Nanobody variants against an ATP-binding protein from Actinomycetes

The target is an ATP-binding protein from Actinomycetes, or possibly one domain of it: MEVKIGVQHAPREIVLESGQTAEEIERTVAEALTGKSQLLSLVDEHGRRVVVPADRLAYVDIGEPSGRKVGFGAL

The starting nanobody (VHH), numbered sequentially along the chain, is: DVQLVESGGGLVQPGGSLRLSCAASGFTSSIRTMGWFRQAPGKEREFIGAIIVLNGSTYYAISERGRFTISRDNSKNTLYLQMNSLRPEDTAVYYCAAATKLLFLLSDENKWAYWGQGTLVTVSS

Backbone model:
């Protein structure tokens, strides 16, 4: 599952590949959205951790599996 | 693509209630966030509130002061806006919007990927 993280005022998205389901990722993101957590923390499929302060987030894009959706933004 | 069609607008007396609907069709499985905006004559479009599709969490602009309720029927891909205690200043075109991303900057119109055509609500004394 490809996850893209938009950070406020940052020129580029953070991109990671997650072994979690979309539902698991959405639950983690919701904790940052509701203020239950001050950080968004996600782990990629290699065990690398990505941590972003919740107040710096612009969006989280939970992508579909590769090859199912190829959109304009993929360029 | 996703298409959004609002309905339920019309003329209502001050103090009345009205429920708006927004039917989503097309590639609706991509939708993560839905919301309502409105635009009064001569004003900028204003954020009302939003709902996260997966968990149903809702967020409202402070200006709504608890008069409006957002809900969603997952089985019908339909977003609702319940408006109570309506006032003449609530007269506006009401827009449904959707995003394929979980949005943190909800009032930023540029982050919303899809928009309906709008439904007119007139509150007249």
């Amino acid at each position: 599952m490809e996850v893209k993280i938009g950070v406020q005022h940052a020129p580029r998205e953070i991109v990671l590949e997650s072994g979690q389901t979309a539902e698991e990722i959405e639950r983690t993101v919701a904790e940052a959205l509701t203020g239950k957590s001050q950080l968004l923390s996600l782990v990629d499929e290699h065990g690398r951790r990505v941590v972003v302060p919740a107040d710096r987030l612009a969006y989280v894009d939970i992508g579909e599996p590769s090859g199912r959706k190829v959109g304009f933004g993929a360029l | 693509d996703v298409q959004l069609v609002e309905s339920g607008g019309g003329l209502v007396q001050p103090g009345g209630s009205l429920r708006l609907s927004c039917a989503a069709s097309g590639f609706t499985s991509s939708i993560r966030t839905m919301g309502w905006f409105r635009q009064a004559p001569g004003k900028e479009r204003e954020f009302i509130g939003a709902i996260i599709v997966l968990n149903g969490s809702t967020y409202y602009a402070i200006s709504e002061r608890g008069r409006f309720t957002i809900s969603r029927d997952n089985s019908k891909n339909t977003l609702y806006l319940q408006m109570n205690s309506l006032r003449p200043e609530d007269t506006a075109v009401y827009y449904c919007a959707a995003a394929t991303k979980l949005l943190f900057l909800l009032s930023d119109e540029n982050k919303w990927a899809y928009w309906g055509q709008g439904t007119l609500v007139t509150v007249s004394s």

All structures and effects on binding are computed, and none has been tested by experiment.

Round 1 makes Y59Q/F104E in the starting nanobody. Its Tyr59, in CDR2, grazes target Leu33 and Thr34. Phe104, in CDR3, sits against target Val29, Ala32, Leu33, Leu57, Ala58 and Tyr59, and shares a backbone hydrogen bond with Ala58. Predicted affinity falls sharply, and the starting design is kept. The variant cannot be placed reliably on the target. Burying a carboxylate in a largely hydrophobic patch is a likely cause, although the two mutations are not tested separately.

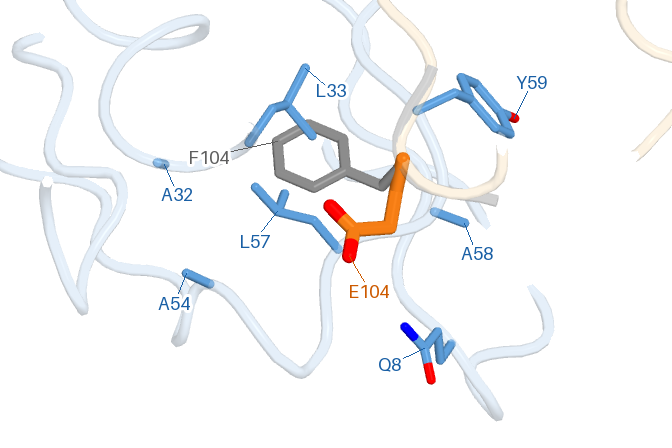
F104E is shown with target Gln8, Ala32, Leu33, Leu57, Ala58 and Tyr59, with the old side chain in gray, the new one in orange and the target residues in blue. Here and below, any dashes link polar atoms that lie close in one sampled model; a bond that most other predictions lack is treated as absent in the text.

Round 2 tries I52L in CDR2, where isoleucine rests on Leu33 of a target helix. Predicted affinity rises, making this the best design so far. Leu52 lies against Glu26 and Ala30 on the same helix. Nearby, binder Leu54 reaches target Ala22, and the backbones of Leu54 and Asn55 form hydrogen bonds to target Glu26, which loses its salt bridge with binder Arg32. Moving the side chain's branch one carbon outward may let the loop settle more closely around that glutamate.

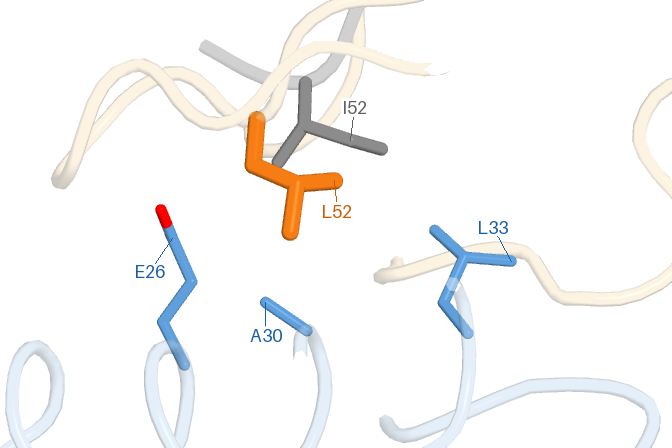
I52L is shown beside target Glu26, Ala30 and Leu33.

Round 3 makes L106I in CDR3, at a leucine that contacts target Leu33. The mutation is predicted to weaken binding greatly and is dropped. No dependable bound arrangement emerges, so there are no new contacts to read. Since the two residues have the same size and similar hydrophobicity, shape is the probable issue: isoleucine branches next to the backbone and may not fit this part of the loop.

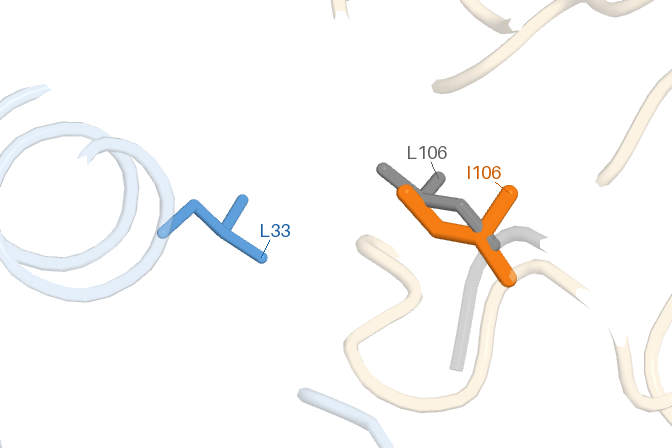
L106I is shown next to target Leu33.

Round 4 tests S57A/L103I. Binder Ser57, in CDR2, brushes target Ala30, while Leu103, in CDR3, has only light contact with target Leu33, Ala58 and Tyr59. The pair is inferior by the score and is not kept. Ala57 now skims target Thr34, Ile103 retains the same light contacts, and binder Leu52 adds contact with target Leu33. These changes do not explain the decline, and neither mutation can be singled out.

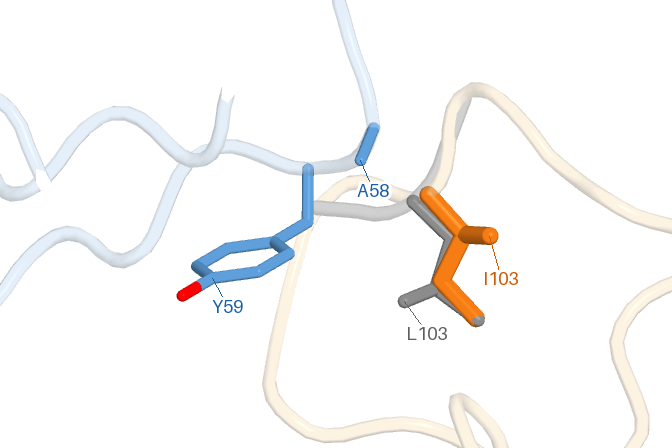
L103I is shown with target Ala58 and Tyr59.

Round 5 introduces K111A/A113Q at two CDR3 positions that have no consistent contact with the target. Predicted affinity rises, and both mutations join I52L in the best design so far. Neither new residue engages the target steadily, so the contacts offer no explanation. An indirect effect on loop shape or overall charge is possible, and it could come from either mutation or both.

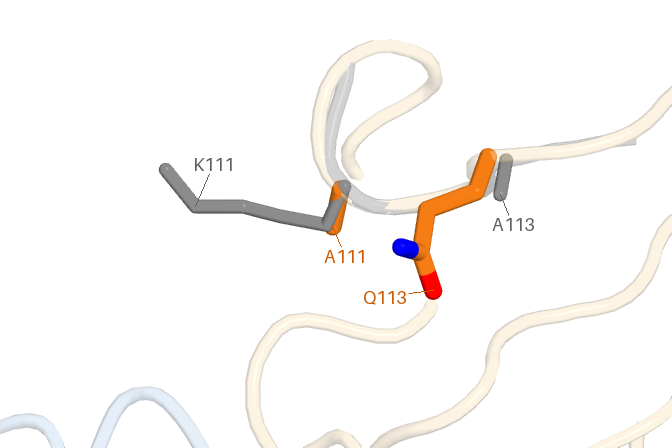
K111A/A113Q is shown on the binder, with no target residue near enough to draw.

Round 6 makes L54I in CDR2. Leu54 touches target Ala22 and Glu26, and its backbone is hydrogen-bonded to Glu26. Binding is predicted to weaken, so leucine stays. Ile54 still touches Glu26 but loses Ala22 and the hydrogen bond. Binder Leu52 and Asn55 also let go of Glu26, while the salt bridge from binder Arg32 returns. Branching close to the backbone here seems to undo the CDR2 arrangement seen in round 2, and the salt bridge apparently does not compensate.

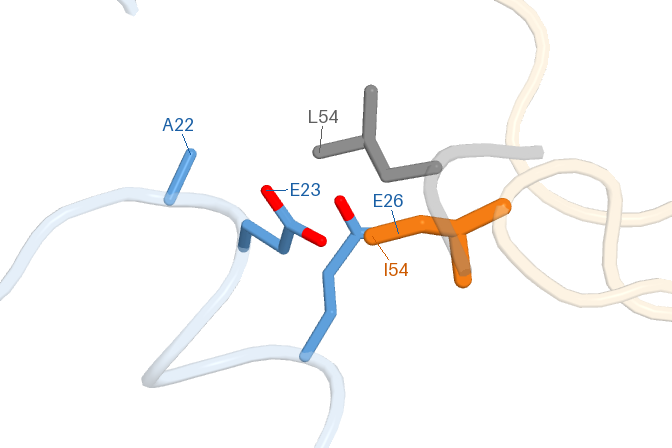
L54I is shown against target Ala22, Glu23 and Glu26.

Round 7 combines L102Y/F104W in CDR3. Leu102 contacts target Glu26, Val29, Val60 and Ile62 and pairs with the backbone of Val60. Phe104 occupies the patch between the target's helix and the strand carrying Ala58. Predicted affinity is essentially unchanged, and the pair is not carried forward. Tyr102 forms a hydrogen bond to target Glu26 and reaches Leu33, while Trp104 trades target Val29 for Val60. Both keep their backbone bonds to the strand. The Arg32 salt bridge reappears, but binder Leu52 loses target Glu26 and Ala30, and Leu54 loses Ala22. The site seems to have room for larger aromatics, with gains and losses perhaps cancelling.

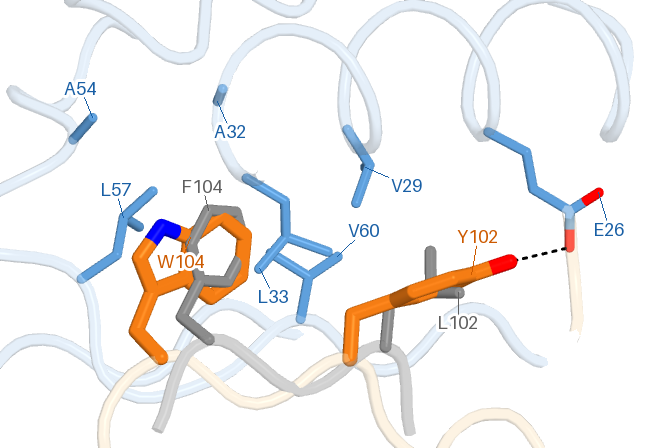
L102Y/F104W is shown among target Glu26, Val29, Ala32, Leu33, Leu57 and Val60.

Round 8 tries V53Y in CDR2, where valine only just reaches target Glu26. The variant is far inferior by the score and is set aside. Tyr53 finds no lasting partner on the target, and binder Tyr59 comes away from target Leu33 and Thr34. The bulky ring may disturb the way CDR2 sits, which would explain a loss several residues from the mutation.

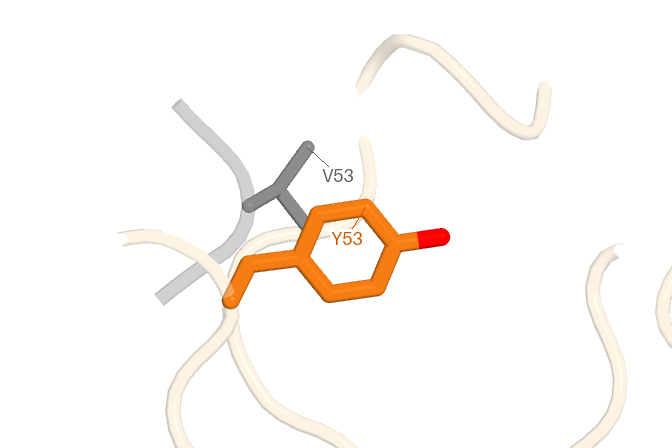
V53Y is shown on the binder, with no target residue within drawing range.

Round 9 makes N55V, also in CDR2. Asn55 lies against target Glu26 and bonds to it through its backbone. The mutation is predicted to strengthen binding and becomes part of the best design so far. Val55 keeps both interactions and adds contact with target Arg27, and the backbone of binder Val53 now bonds to Glu26 too. A beta-branched residue at this position may steady the loop while covering the nonpolar stems of the target's glutamate and arginine.

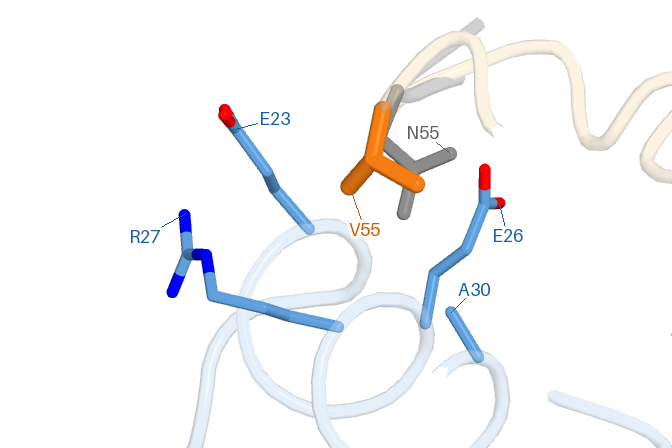
N55V is shown with target Glu23, Glu26, Arg27 and Ala30.

Round 10 tests F27W in CDR1, where phenylalanine makes a glancing contact with Phe72 in a target loop. Predicted affinity holds about level, and Phe27 is retained. Trp27 has no persistent contact with the target, which suggests that the original touch contributes little.

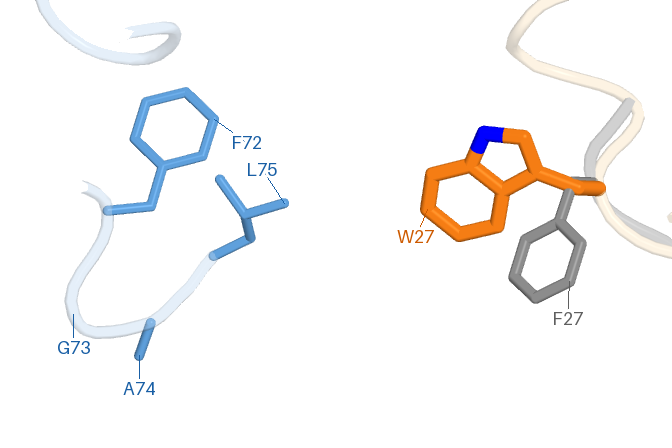
F27W is shown near target Phe72, Gly73, Ala74 and Leu75.

Round 11 makes K101R/L105N in CDR3. Lys101 lies along target Tyr59 and Asp61, and Leu105 rests on target Gln8 and Ala58. Predicted affinity falls, and neither mutation is kept. Arg101 preserves the lysine's contacts and adds a salt bridge to Asp61, whereas Asn105 loses Gln8 and hardly reaches Ala58. The lost nonpolar packing may outweigh the new charge pair, though the effects cannot be separated here.

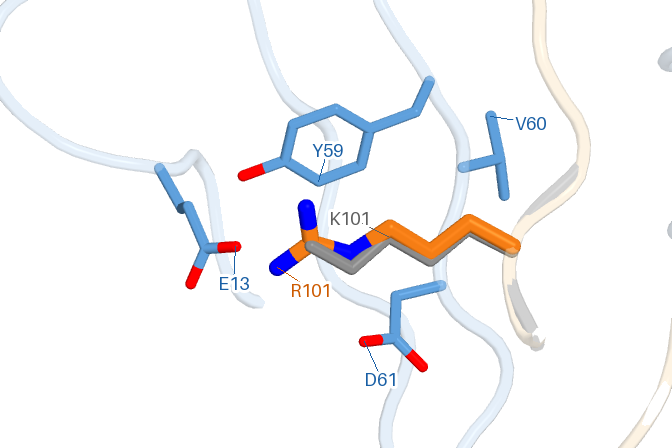
K101R is shown with target Glu13, Tyr59, Val60 and Asp61.

Round 12 tries L102I, at the leucine lodged among target Glu26, Val29, Val60 and Ile62. The variant is comparable by the score, and leucine remains. Ile102 keeps the backbone bond to Val60 and all the packing except that against Val60 itself. In CDR2, Leu54 gains target Glu23 and Val53 loses its bond to Glu26. Taken with round 7, this suggests that position 102 accepts several large, mostly nonpolar shapes while the backbone pairing holds.

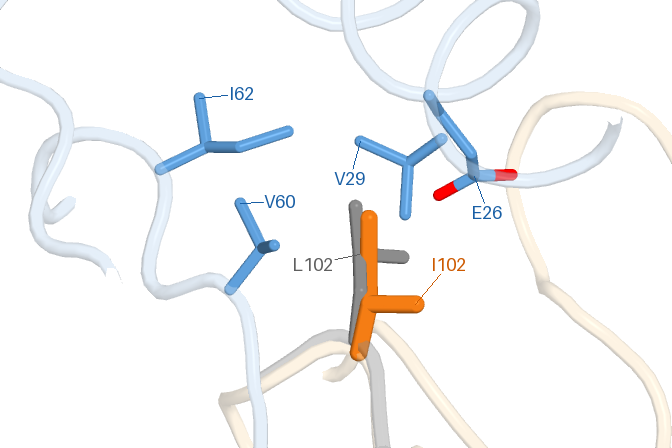
L102I is shown among target Glu26, Val29, Val60 and Ile62.

Round 13 combines V53N/L105F. The Val53 backbone bonds to target Glu26, and Leu105 contacts target Gln8 and Ala58. Together the mutations are predicted to weaken binding, and both are dropped. Asn53 loses the hydrogen bond and only brushes Glu26, while Phe105 touches the same residues as leucine did. Binder Arg32 gains a hydrogen bond to the backbone of target Ile62. A less favorable CDR2 shape would fit the sensitivity of position 53 in round 8, but the larger ring at 105 could also contribute.

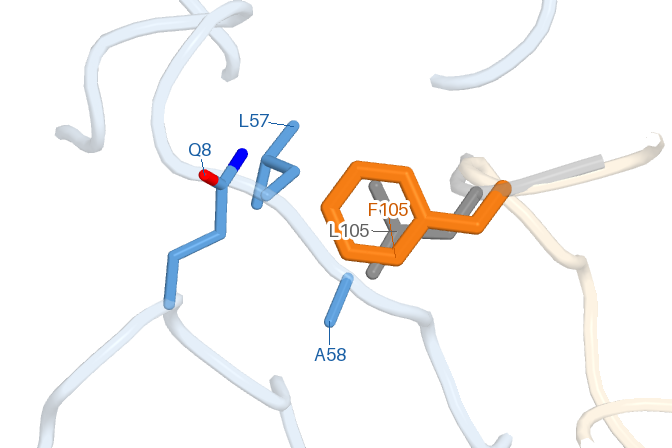
L105F is shown beside target Gln8, Leu57 and Ala58.

Round 14 makes V55T, where valine contacts target Glu26 and Arg27 and has a backbone bond to Glu26. There is no clear change in predicted affinity, so Val55 stays. Thr55 keeps these interactions and adds a side-chain hydrogen bond to Glu26. Binder Val53 loses its own bond to that residue, and Leu54 picks up target Glu23. Threonine is close to valine in outline, so the branched shape probably matters more here than polarity.

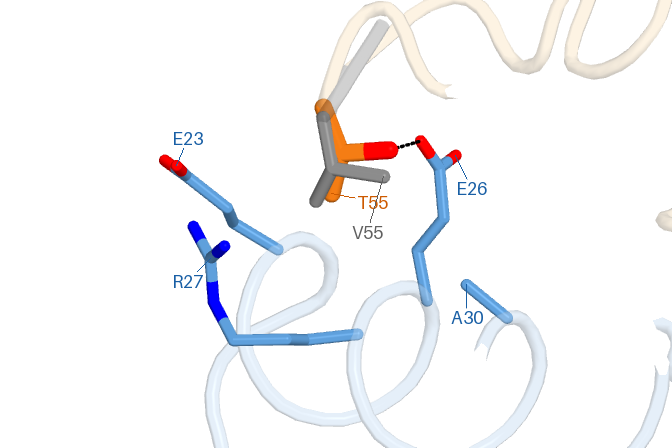
V55T is shown against target Glu23, Glu26, Arg27 and Ala30.

Round 15 tests F27Y/L52K. Phe27 grazes target Phe72, and Leu52 in the best design so far covers target Glu26, Ala30 and Leu33. By the score the variant is inferior, and it is not adopted. Tyr27 makes no steady contact, and Lys52 keeps only Glu26. Binder Val53 loses its hydrogen bond, binder Tyr59 leaves target Thr34, and Phe104 shifts from target Ala32 to Val60. A charged side chain is likely a poor match for the nonpolar face of the helix, although a share of the effect may belong to F27Y.

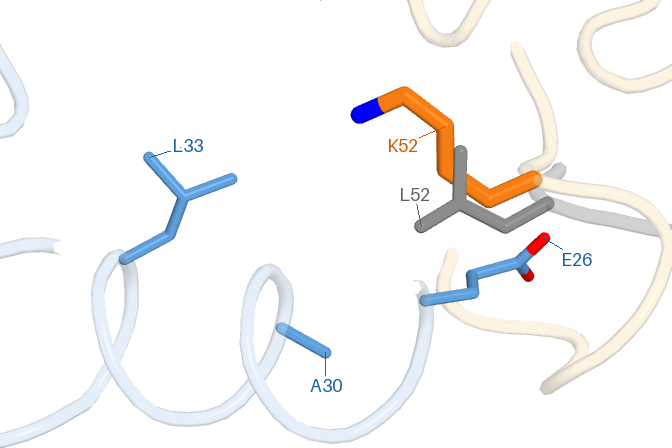
L52K is shown with target Glu26, Ala30 and Leu33.

Round 16 makes F27H, again replacing the CDR1 ring that lightly touches target Phe72. Predicted binding is much the same, and phenylalanine is kept. His27 has a similarly faint contact, now with target Glu64. As with tryptophan, the result suggests that this position lies at the margin of the interface.

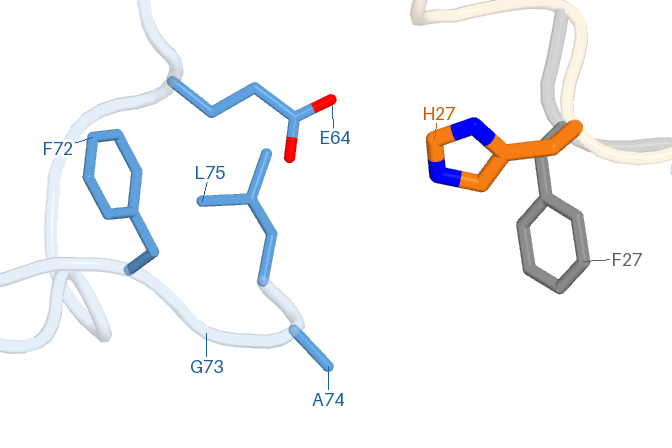
F27H is shown near target Glu64, Phe72, Gly73, Ala74 and Leu75.

Round 17 tries L103D in CDR3, at the leucine that skims target Leu33, Ala58 and Tyr59. Predicted affinity falls steeply, and the mutation is discarded. Asp103 has the same faint contacts, but binder Leu105 loses target Gln8 and Ala58, and Val53 loses its bond to Glu26. Binder Arg32 gains a bond to the backbone of target Ile62, and Leu54 reaches Glu23. A charge within this hydrophobic stretch may be costly to shield from water and may unsettle the residues beside it.

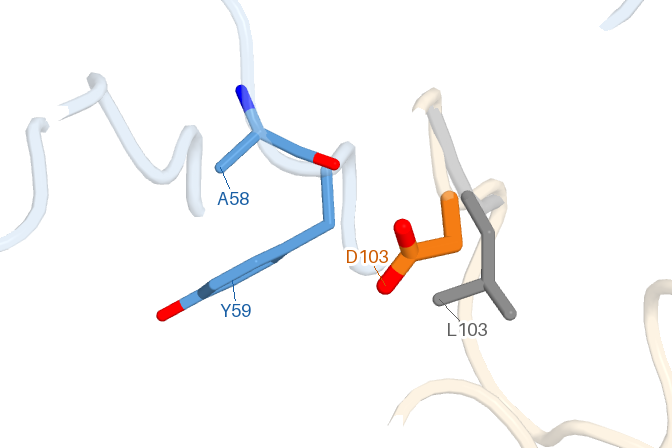
L103D is shown next to target Ala58 and Tyr59.

The best design overall is the one from round 9, carrying I52L/N55V/K111A/A113Q. It is far superior to the starting nanobody by the score, and its interface is predicted with confidence.

Its sequence is: DVQLVESGGGLVQPGGSLRLSCAASGFTSSIRTMGWFRQAPGKEREFIGAILVLVGSTYYAISERGRFTISRDNSKNTLYLQMNSLRPEDTAVYYCAAATKLLFLLSDENAWQYWGQGTLVTVSS

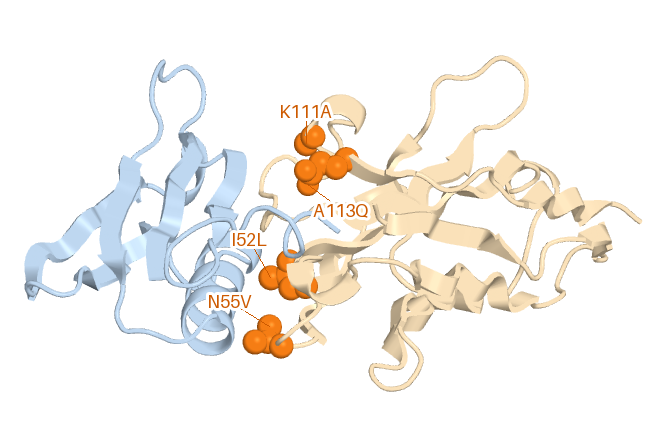
The whole final complex is shown with the target in pale blue, the binder in pale orange and the side chains of I52L/N55V/K111A/A113Q as orange spheres.

The predictions favor a binder that lays a hydrophobic CDR3 between the target's helix and the neighboring strand, with the backbones of binder positions 102 and 104 paired to target Val60 and Ala58. Leucine or isoleucine suits 102 and phenylalanine suits 104, and tyrosine with tryptophan is tolerated as a pair. Around them, the preferred design has Lys101 over target Tyr59 and Asp61, leucine at 103, Leu105 on target Gln8 and Ala58, and Leu106 on target Leu33.

In CDR2, the predictions favor a loop that offers the backbone of positions 53 to 55 to target Glu26. This goes with leucine at 52 and 54, a compact valine at 53, and valine or threonine at 55, while binder Tyr59 rests on target Leu33 and Thr34. Ala111 and Gln113 are favored together despite having no steady contact, and tryptophan or histidine at binder position 27 makes little difference. The changes to avoid are an acidic residue in the hydrophobic run of CDR3, a bulky ring at 53, isoleucine at 54 or 106, and probably a charge at 52 or a small polar residue at 105.